Side-chain changes in a minibinder against a DUF1850 protein

The target is a DUF1850 domain-containing protein, possibly a single domain of it. Its binding site combines strands and loops, with aromatic and aliphatic side chains lying among polar groups.

Target sequence: MTALCISAGVASITLYVNSFTLAWMHSVEKIRWEEQWTIHDNALHVVLASVRGSGAGMEPPPDAHLINGTWQYTPHTPPLQTLRLAHSPFTQGYELCFGGECYALDALMPELLTLDTMVLEACER

Starting binder sequence: RALKEVLIANAEFLKELAKEGEVAVRSIFHLKDLIEEAKETGDEEVSEESLKSFEKLIKEVEKQ

Structure prediction before any mutation:
């Protein structure tokens, strides 16, 4: 059964999903970034990235398309068993969207309030 | 935790990702965001020299 495991320090949660959106905001530029991820073959696959506007200070890749004011492209990230992410209280953190709802990662994992890193993993159950 | 300590921790994490050949693009964005936060707040404990060293690290990792 396809699942996403999220861990921070010794804490871990399991979400029985086969896809999710990872989102974050650049606090200075106020630009929202979203990535669509799928889980199959015991790996995390990013299938689409979306950036509102030009991505302020970053050039979109050559294969990006402008659709309704958003740049969309396929990231060159290879399939991953694990994805390690940084966390900080001084910036807006990551959101994870699944089941039609979006959640701040530090709301799903309150342990992140005192930790600097988290891990997302493909975990079949 | 002070912003200076968080910047150092995130820079060390970025170095670890790069050393292990892991995907670092999202952690680069995060460190850039912390650097801009430090510039906007004018935190006295975060020196201009420290900020330049973090920016240099990002450029080095981006070249990989």
């Amino acid at each position: 059964m396809t699942a996403l495991c999220i861990s921070a320090g010794v804490a871990s949660i399991t979400l029985y999903v086969n896809s999710f959106t990872l989102a974050w905001m650049h606090s200075v530029e106020k630009i929202r970034w979203e990535e669509q991820w799928t889980i199959h073959d015991n790996a995390l696959h990013v299938v689409l990235a979306s950036v509102r506007g030009s991505g302020a200070g970053m050039e979109p890749p050559p294969d990006a398309h402008l659709i309704n004011g958003t740049w969309q492209y396929t990231p060159h990230t290879p399939p991953l068993q694990t994805l390690r992410l940084a966390h900080s209280p001084f910036t807006q953190g990551y959101e994870l969207c699944f089941g039609g709802e979006c959640y701040a990662l530090d709301a799903l994992m309150p342990e992140l309030l005192t930790l600097d890193t988290m891990v997302l993993e493909a975990c079949e159950r | 935790r002070a912003l200076k300590e968080v910047l150092i921790a995130n820079a060390e994490f970025l170095k670890e990702l790069a050393k292990e050949g892991e995907v670092a693009v999202r952690s680069i964005f995060h460190l850039k965001d912390l650097i801009e936060e430090a510039k906007e707040t004018g935190d006295e404990e975060v020196s201009e020299e420290s900020l330049k060293s973090f920016e240099k690290l990002i450029k080095e990792v981006e070249k990989q």

The binder has 64 residues. Its first helix lies against target Arg84, Phe90 and Thr117, a loop passes target Thr77, and its second helix covers target Trp24, His26 and Val28. All structures and binding outcomes here are computed rather than measured. Each trial is compared with the parent sequence, meaning the best design up to that point.

Predicted binding strength for the p.Glu36Asp variant is higher than for the parent sequence. In the second helix, binder Glu36 only rests against target Val28. Aspartate, one methylene shorter, keeps that contact and also hydrogen bonds to target His26. The new bond plausibly outweighs repulsion from nearby target Glu29, and the mutation is carried forward.

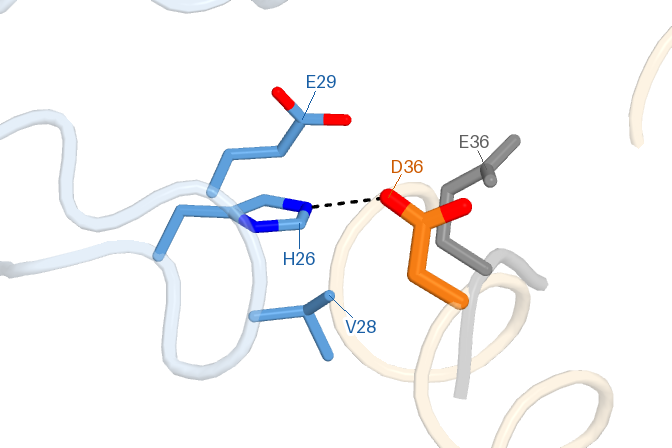
The p.Glu36Asp mutation, with the old side chain in gray, the new one in orange, and target His26, Val28 and Glu29 in blue. These views use one predicted model apiece and draw its polar contacts as dashes; the text counts only contacts that most of the models share.

If p.Asn10Gln and p.Asp36Glu are applied together, binding is expected to go down. Binder Asn10 hardly reaches target Ala86, whereas glutamine hydrogen bonds to the backbone of target His87 and Asp116. Binder Glu36, however, gives up the bond to target His26. The previous trial makes this reversal the likely cost, though the glutamine's own effect is unknown. Neither mutation is kept.

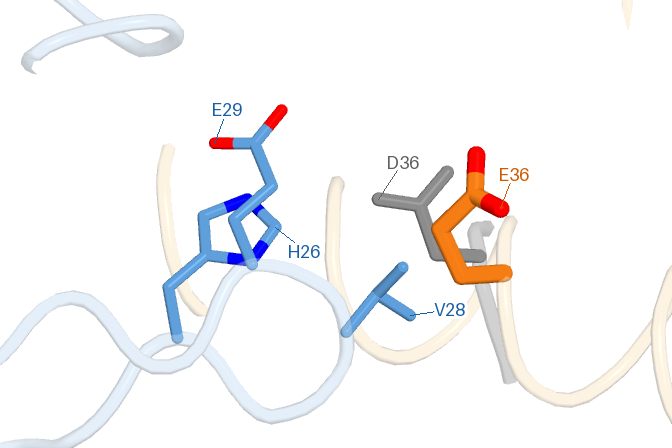
The p.Asp36Glu mutation beside target His26, Val28 and Glu29.

Modelling places p.Arg26Ala above the parent sequence. In the second helix, binder Arg26 forms a salt bridge with target Glu35 and lies against target Trp24, Leu85 and Tyr94. Alanine retains the tryptophan contact, and its backbone hydrogen bonds to the tyrosine. A small residue may let the helix settle better, which can be worth more than a salt bridge. The mutation is kept.

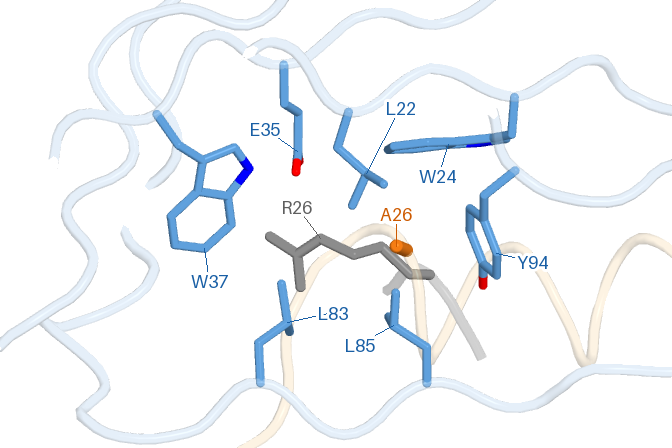
The p.Arg26Ala mutation among target Trp24, Glu35, Leu85 and Tyr94.

Bearing p.Gly21Val and p.Asp36Tyr, the binder is predicted to bind far less strongly. In the parent, loop residue Gly21 grazes target Pro78 and Leu80, and binder Asp36 bonds to target His26. The variant cannot be placed reliably on the target. Valine may strain a loop that needs glycine's flexibility, or tyrosine may be too bulky, but the effects cannot be separated. Both are dropped.

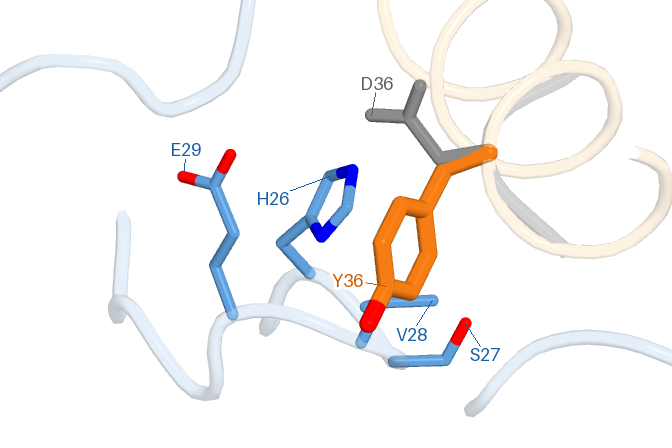
The p.Asp36Tyr mutation, overlaid on the parent's pose, near target His26, Ser27, Val28 and Glu29.

Computed binding strength for p.Lys32Ile is far lower than for the parent sequence. Binder Lys32, in the second helix, lies against target Gly57, while the variant has no trustworthy bound arrangement from which to read contacts. Isoleucine removes the charge and branches close to the backbone, either of which could matter. Lysine stays.

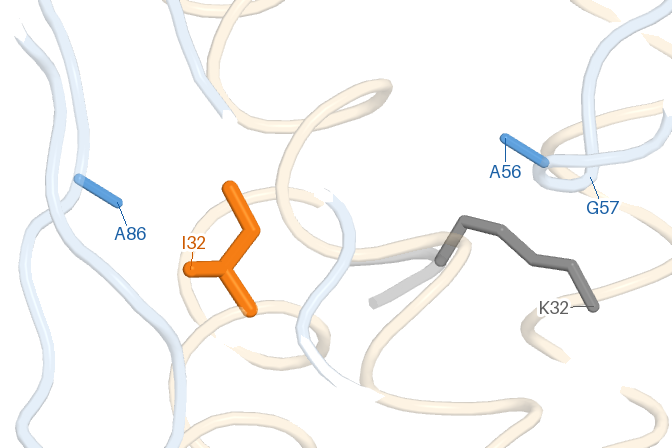
The p.Lys32Ile mutation, overlaid on the parent's pose, near target Ala56, Gly57 and Ala86.

If p.Ala24Thr is applied to the binder's loop, binding is expected to stay about flat. Alanine only brushes target Thr77 and Leu83, and threonine sits more firmly against the leucine. Elsewhere, binder Ala26 loses its backbone bond to target Tyr94 and binder His30 loses contact with target His87, so gains and losses may cancel. The parent is unchanged.

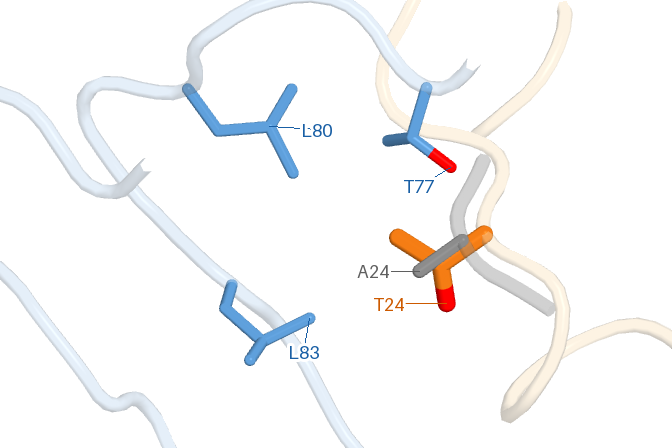
The p.Ala24Thr mutation beside target Thr77, Leu80 and Leu83.

The calculations put p.Lys32Arg roughly level with the parent sequence. Arginine preserves the contact with target Gly57 and extends to target Met58, while neighboring binder residues trade some contacts for others. A long, flexible, positive side chain seems to suit this position in either form. The mutation is not adopted.

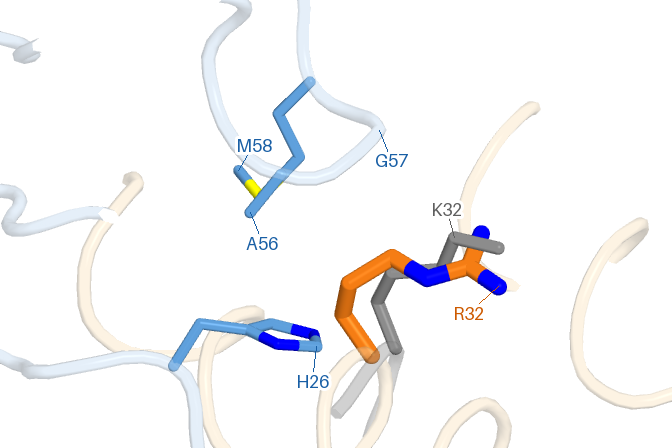
The p.Lys32Arg mutation with target His26, Ala56, Gly57 and Met58.

With p.Lys32Phe, the binder is predicted to hold the target far more weakly. Where lysine lay against target Gly57, there is now a rigid, uncharged ring, and no dependable complex emerges. Phenylalanine lacks isoleucine's branch near the backbone, so lost charge or flexibility is the simpler shared explanation. Lysine again stays.

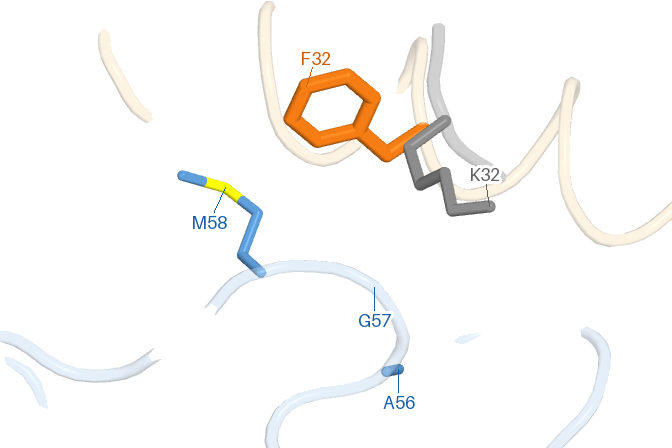
The p.Lys32Phe mutation near target Ala56, Gly57 and Met58.

Modelled binding strength for p.Leu17His is far below that of the parent sequence. Both side chains reach from the first helix to target Arg84. Binder Glu40 loses touch with target Val28, but binder Glu22 gains a backbone bond to target Arg84, so the contacts do not explain so large a drop. Polar histidine may be a poor substitute for a greasy side chain here. It is discarded.

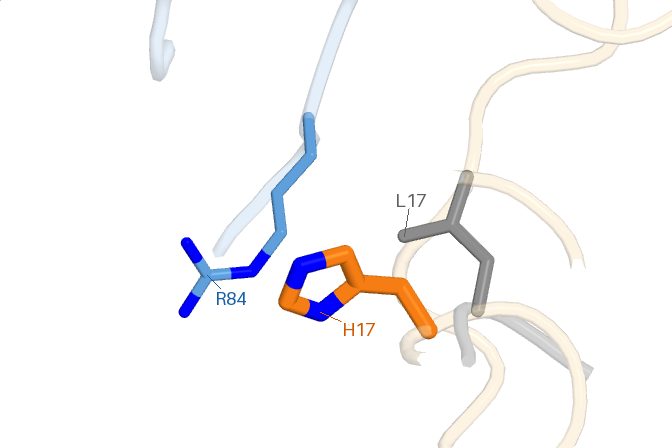
The p.Leu17His mutation next to target Arg84.

If p.Glu37Ser is introduced, predicted binding stays about the same. Binder Glu37, in the second helix, leans on target Ser27 and Val28, which the shorter serine scarcely reaches. Meanwhile, the binder's own Ser27 gains a hydrogen bond to the backbone of target Arg84. Either the glutamate contributes little or its loss is offset. The parent stands.

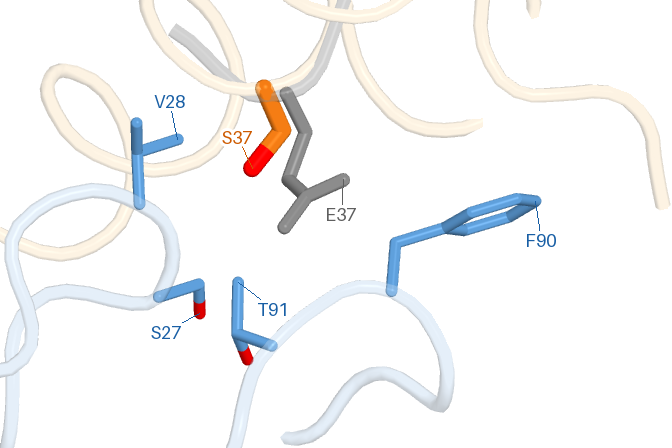
The p.Glu37Ser mutation with target Ser27, Val28, Phe90 and Thr91.

Modelling ranks p.Asp36Trp below the parent sequence. Tryptophan covers target His26 and Val28 but lacks aspartate's hydrogen bond to the histidine. As with glutamate at this position, contact alone appears not to replace a well-placed polar interaction. Aspartate is retained.

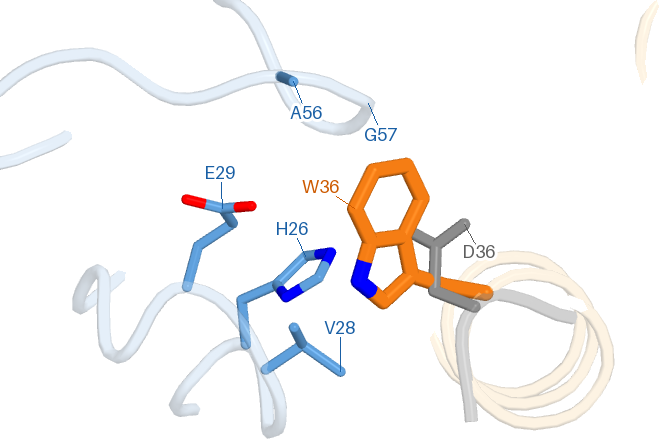
The p.Asp36Trp mutation near target His26, Val28, Glu29 and Gly57.

Carrying p.Leu17Trp and p.Glu37Ile, the binder is predicted to bind more strongly. Whereas leucine touches only target Arg84, binder Trp17 also spreads over target Leu85, Ala86 and Thr117. It takes over surface from binder Phe13, which now meets target Asp116. Binder Ile37 keeps contact with target Ser27 and exchanges target Val28 for Phe90, a natural partner for a hydrophobic side chain. Either mutation could be responsible, and both are carried forward.

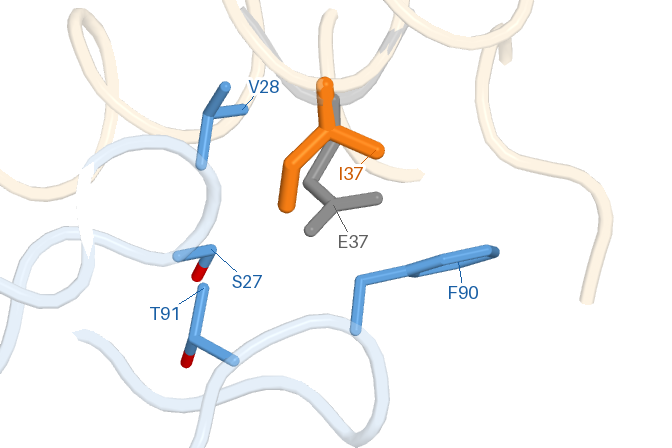
The p.Glu37Ile mutation with target Ser27, Val28, Phe90 and Thr91.

Tried on this new parent sequence, p.Ala24Thr gives higher predicted binding strength. Alanine touches only target Leu83, while threonine also reaches target Thr77 and Leu80. Nearby, binder Glu22 settles against target Thr82 and Arg84 and forms a backbone-to-backbone hydrogen bond with the arginine. No contacts are lost this time, which may explain why a previously neutral mutation now helps. It is kept.

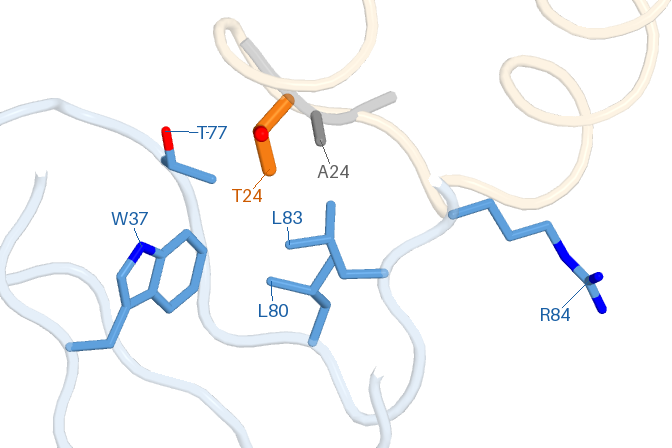
The p.Ala24Thr mutation among target Thr77, Leu80, Leu83 and Arg84.

If p.Asp33Asn is applied to the second helix, binding is expected to remain about level. Both residues touch target His26 and hydrogen bond to the side chain and backbone of target Ser27. Asparagine adds a bond to the backbone of target Met25 without evident benefit. Shape and hydrogen bonding seem to matter more here than charge. Aspartate stays.

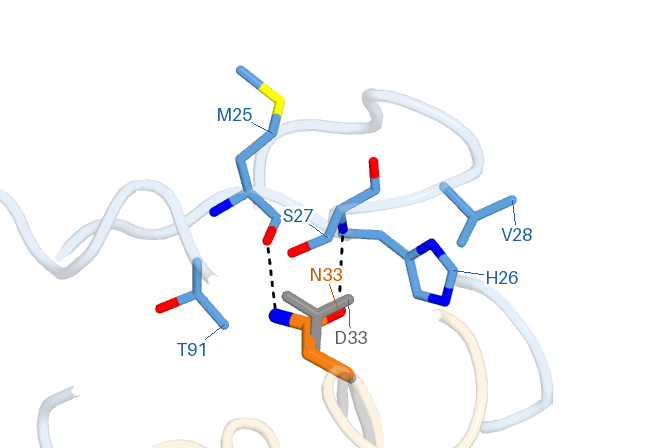
The p.Asp33Asn mutation beside target Met25, His26 and Ser27.

The calculations place p.Ser27Glu below the parent sequence. Binder Ser27, in the second helix, bonds to the backbone of target Arg84. Glutamate instead reaches target Leu85 and bonds to target Tyr94 and the backbone of target Ala86. However, binder Thr24 loses target Thr77 and Leu80, and binder Leu34 loses target Phe90. The longer side chain may disturb the wider fit, and it is not kept.

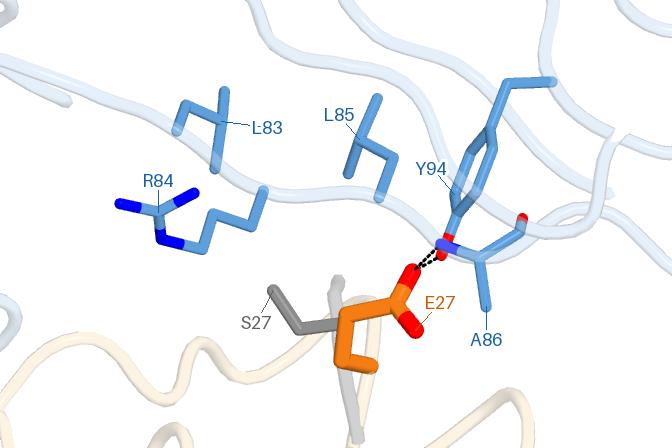
The p.Ser27Glu mutation with target Arg84, Leu85, Ala86 and Tyr94.

Bearing p.Ala26Ile, the binder is predicted to bind less strongly. Isoleucine keeps alanine's interactions and adds contacts with target Leu22, Ala23 and Glu35. Although some neighbors also gain contacts, binder Ser27 loses its bond to target Arg84, binder Thr24 leaves target Leu80, and binder Phe29 leaves target His26. Taken with the earlier arginine, this suggests that bulk here unsettles the surrounding residues. Alanine stays.

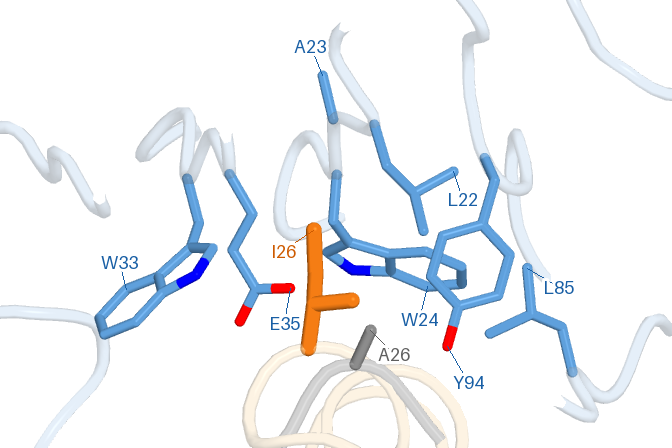
The p.Ala26Ile mutation among target Leu22, Ala23, Trp24, Glu35 and Tyr94.

Predicted binding strength for p.Phe13Tyr is about level with the parent sequence. Both rings extend from the first helix onto target Asp116 and Thr117, and tyrosine's hydroxyl adds a hydrogen bond to the aspartate. That bond may only repay the cost of taking both groups away from water. Phenylalanine is retained.

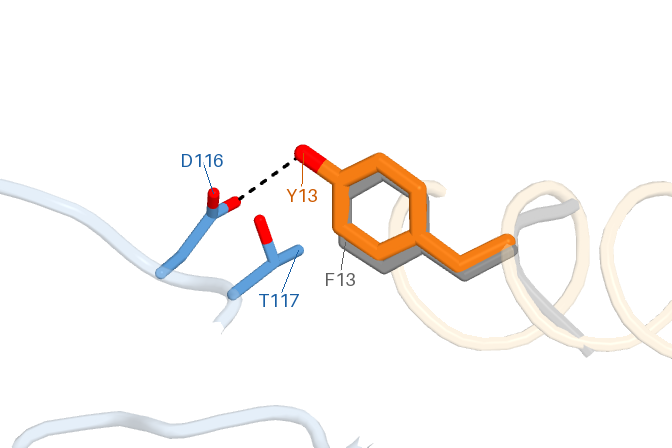
The p.Phe13Tyr mutation beside target Asp116 and Thr117.

The best design overall combines p.Leu17Trp, p.Ala24Thr, p.Arg26Ala, p.Glu36Asp and p.Glu37Ile. It is predicted to bind far better than the starting binder, and its interface is modelled with confidence.

Final binder sequence: RALKEVLIANAEFLKEWAKEGEVTVASIFHLKDLIDIAKETGDEEVSEESLKSFEKLIKEVEKQ

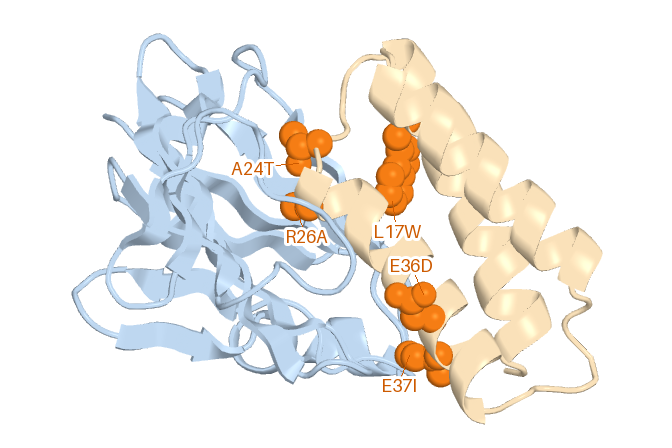
The whole final complex, with the target in pale blue, the binder in pale orange, and side chains that differ from the start as orange spheres.

The predictions favor a binder that covers this target's nonpolar surfaces and meets its polar groups with short side chains. In the first helix, binder Leu3 and Val6 lie on target Phe90, and binder Phe13 and Trp17 cover the region around target Thr117 and Arg84. Binder Leu34 and Ile37 reach target Phe90 from the second helix, although Trp17 and Ile37 are supported only as a pair. With that pair present, threonine is favored at loop position 24, alongside binder Glu22 and its salt bridge to target Arg84.

Along the second helix, the predictions favor small residues at binder positions 26 and 27, lysine or arginine at 32, aspartate or asparagine at 33, and aspartate at 36 to bond with target His26. Binder Phe29 sits among target Trp24, His26 and Trp33, and binder His30 bonds to target Ser88 and Thr91, though neither position is varied. The predictions argue against hydrophobic replacements at binder position 32, histidine at 17, and larger side chains at 26, 27 or 36, where extra reach tends to cost interactions already in place.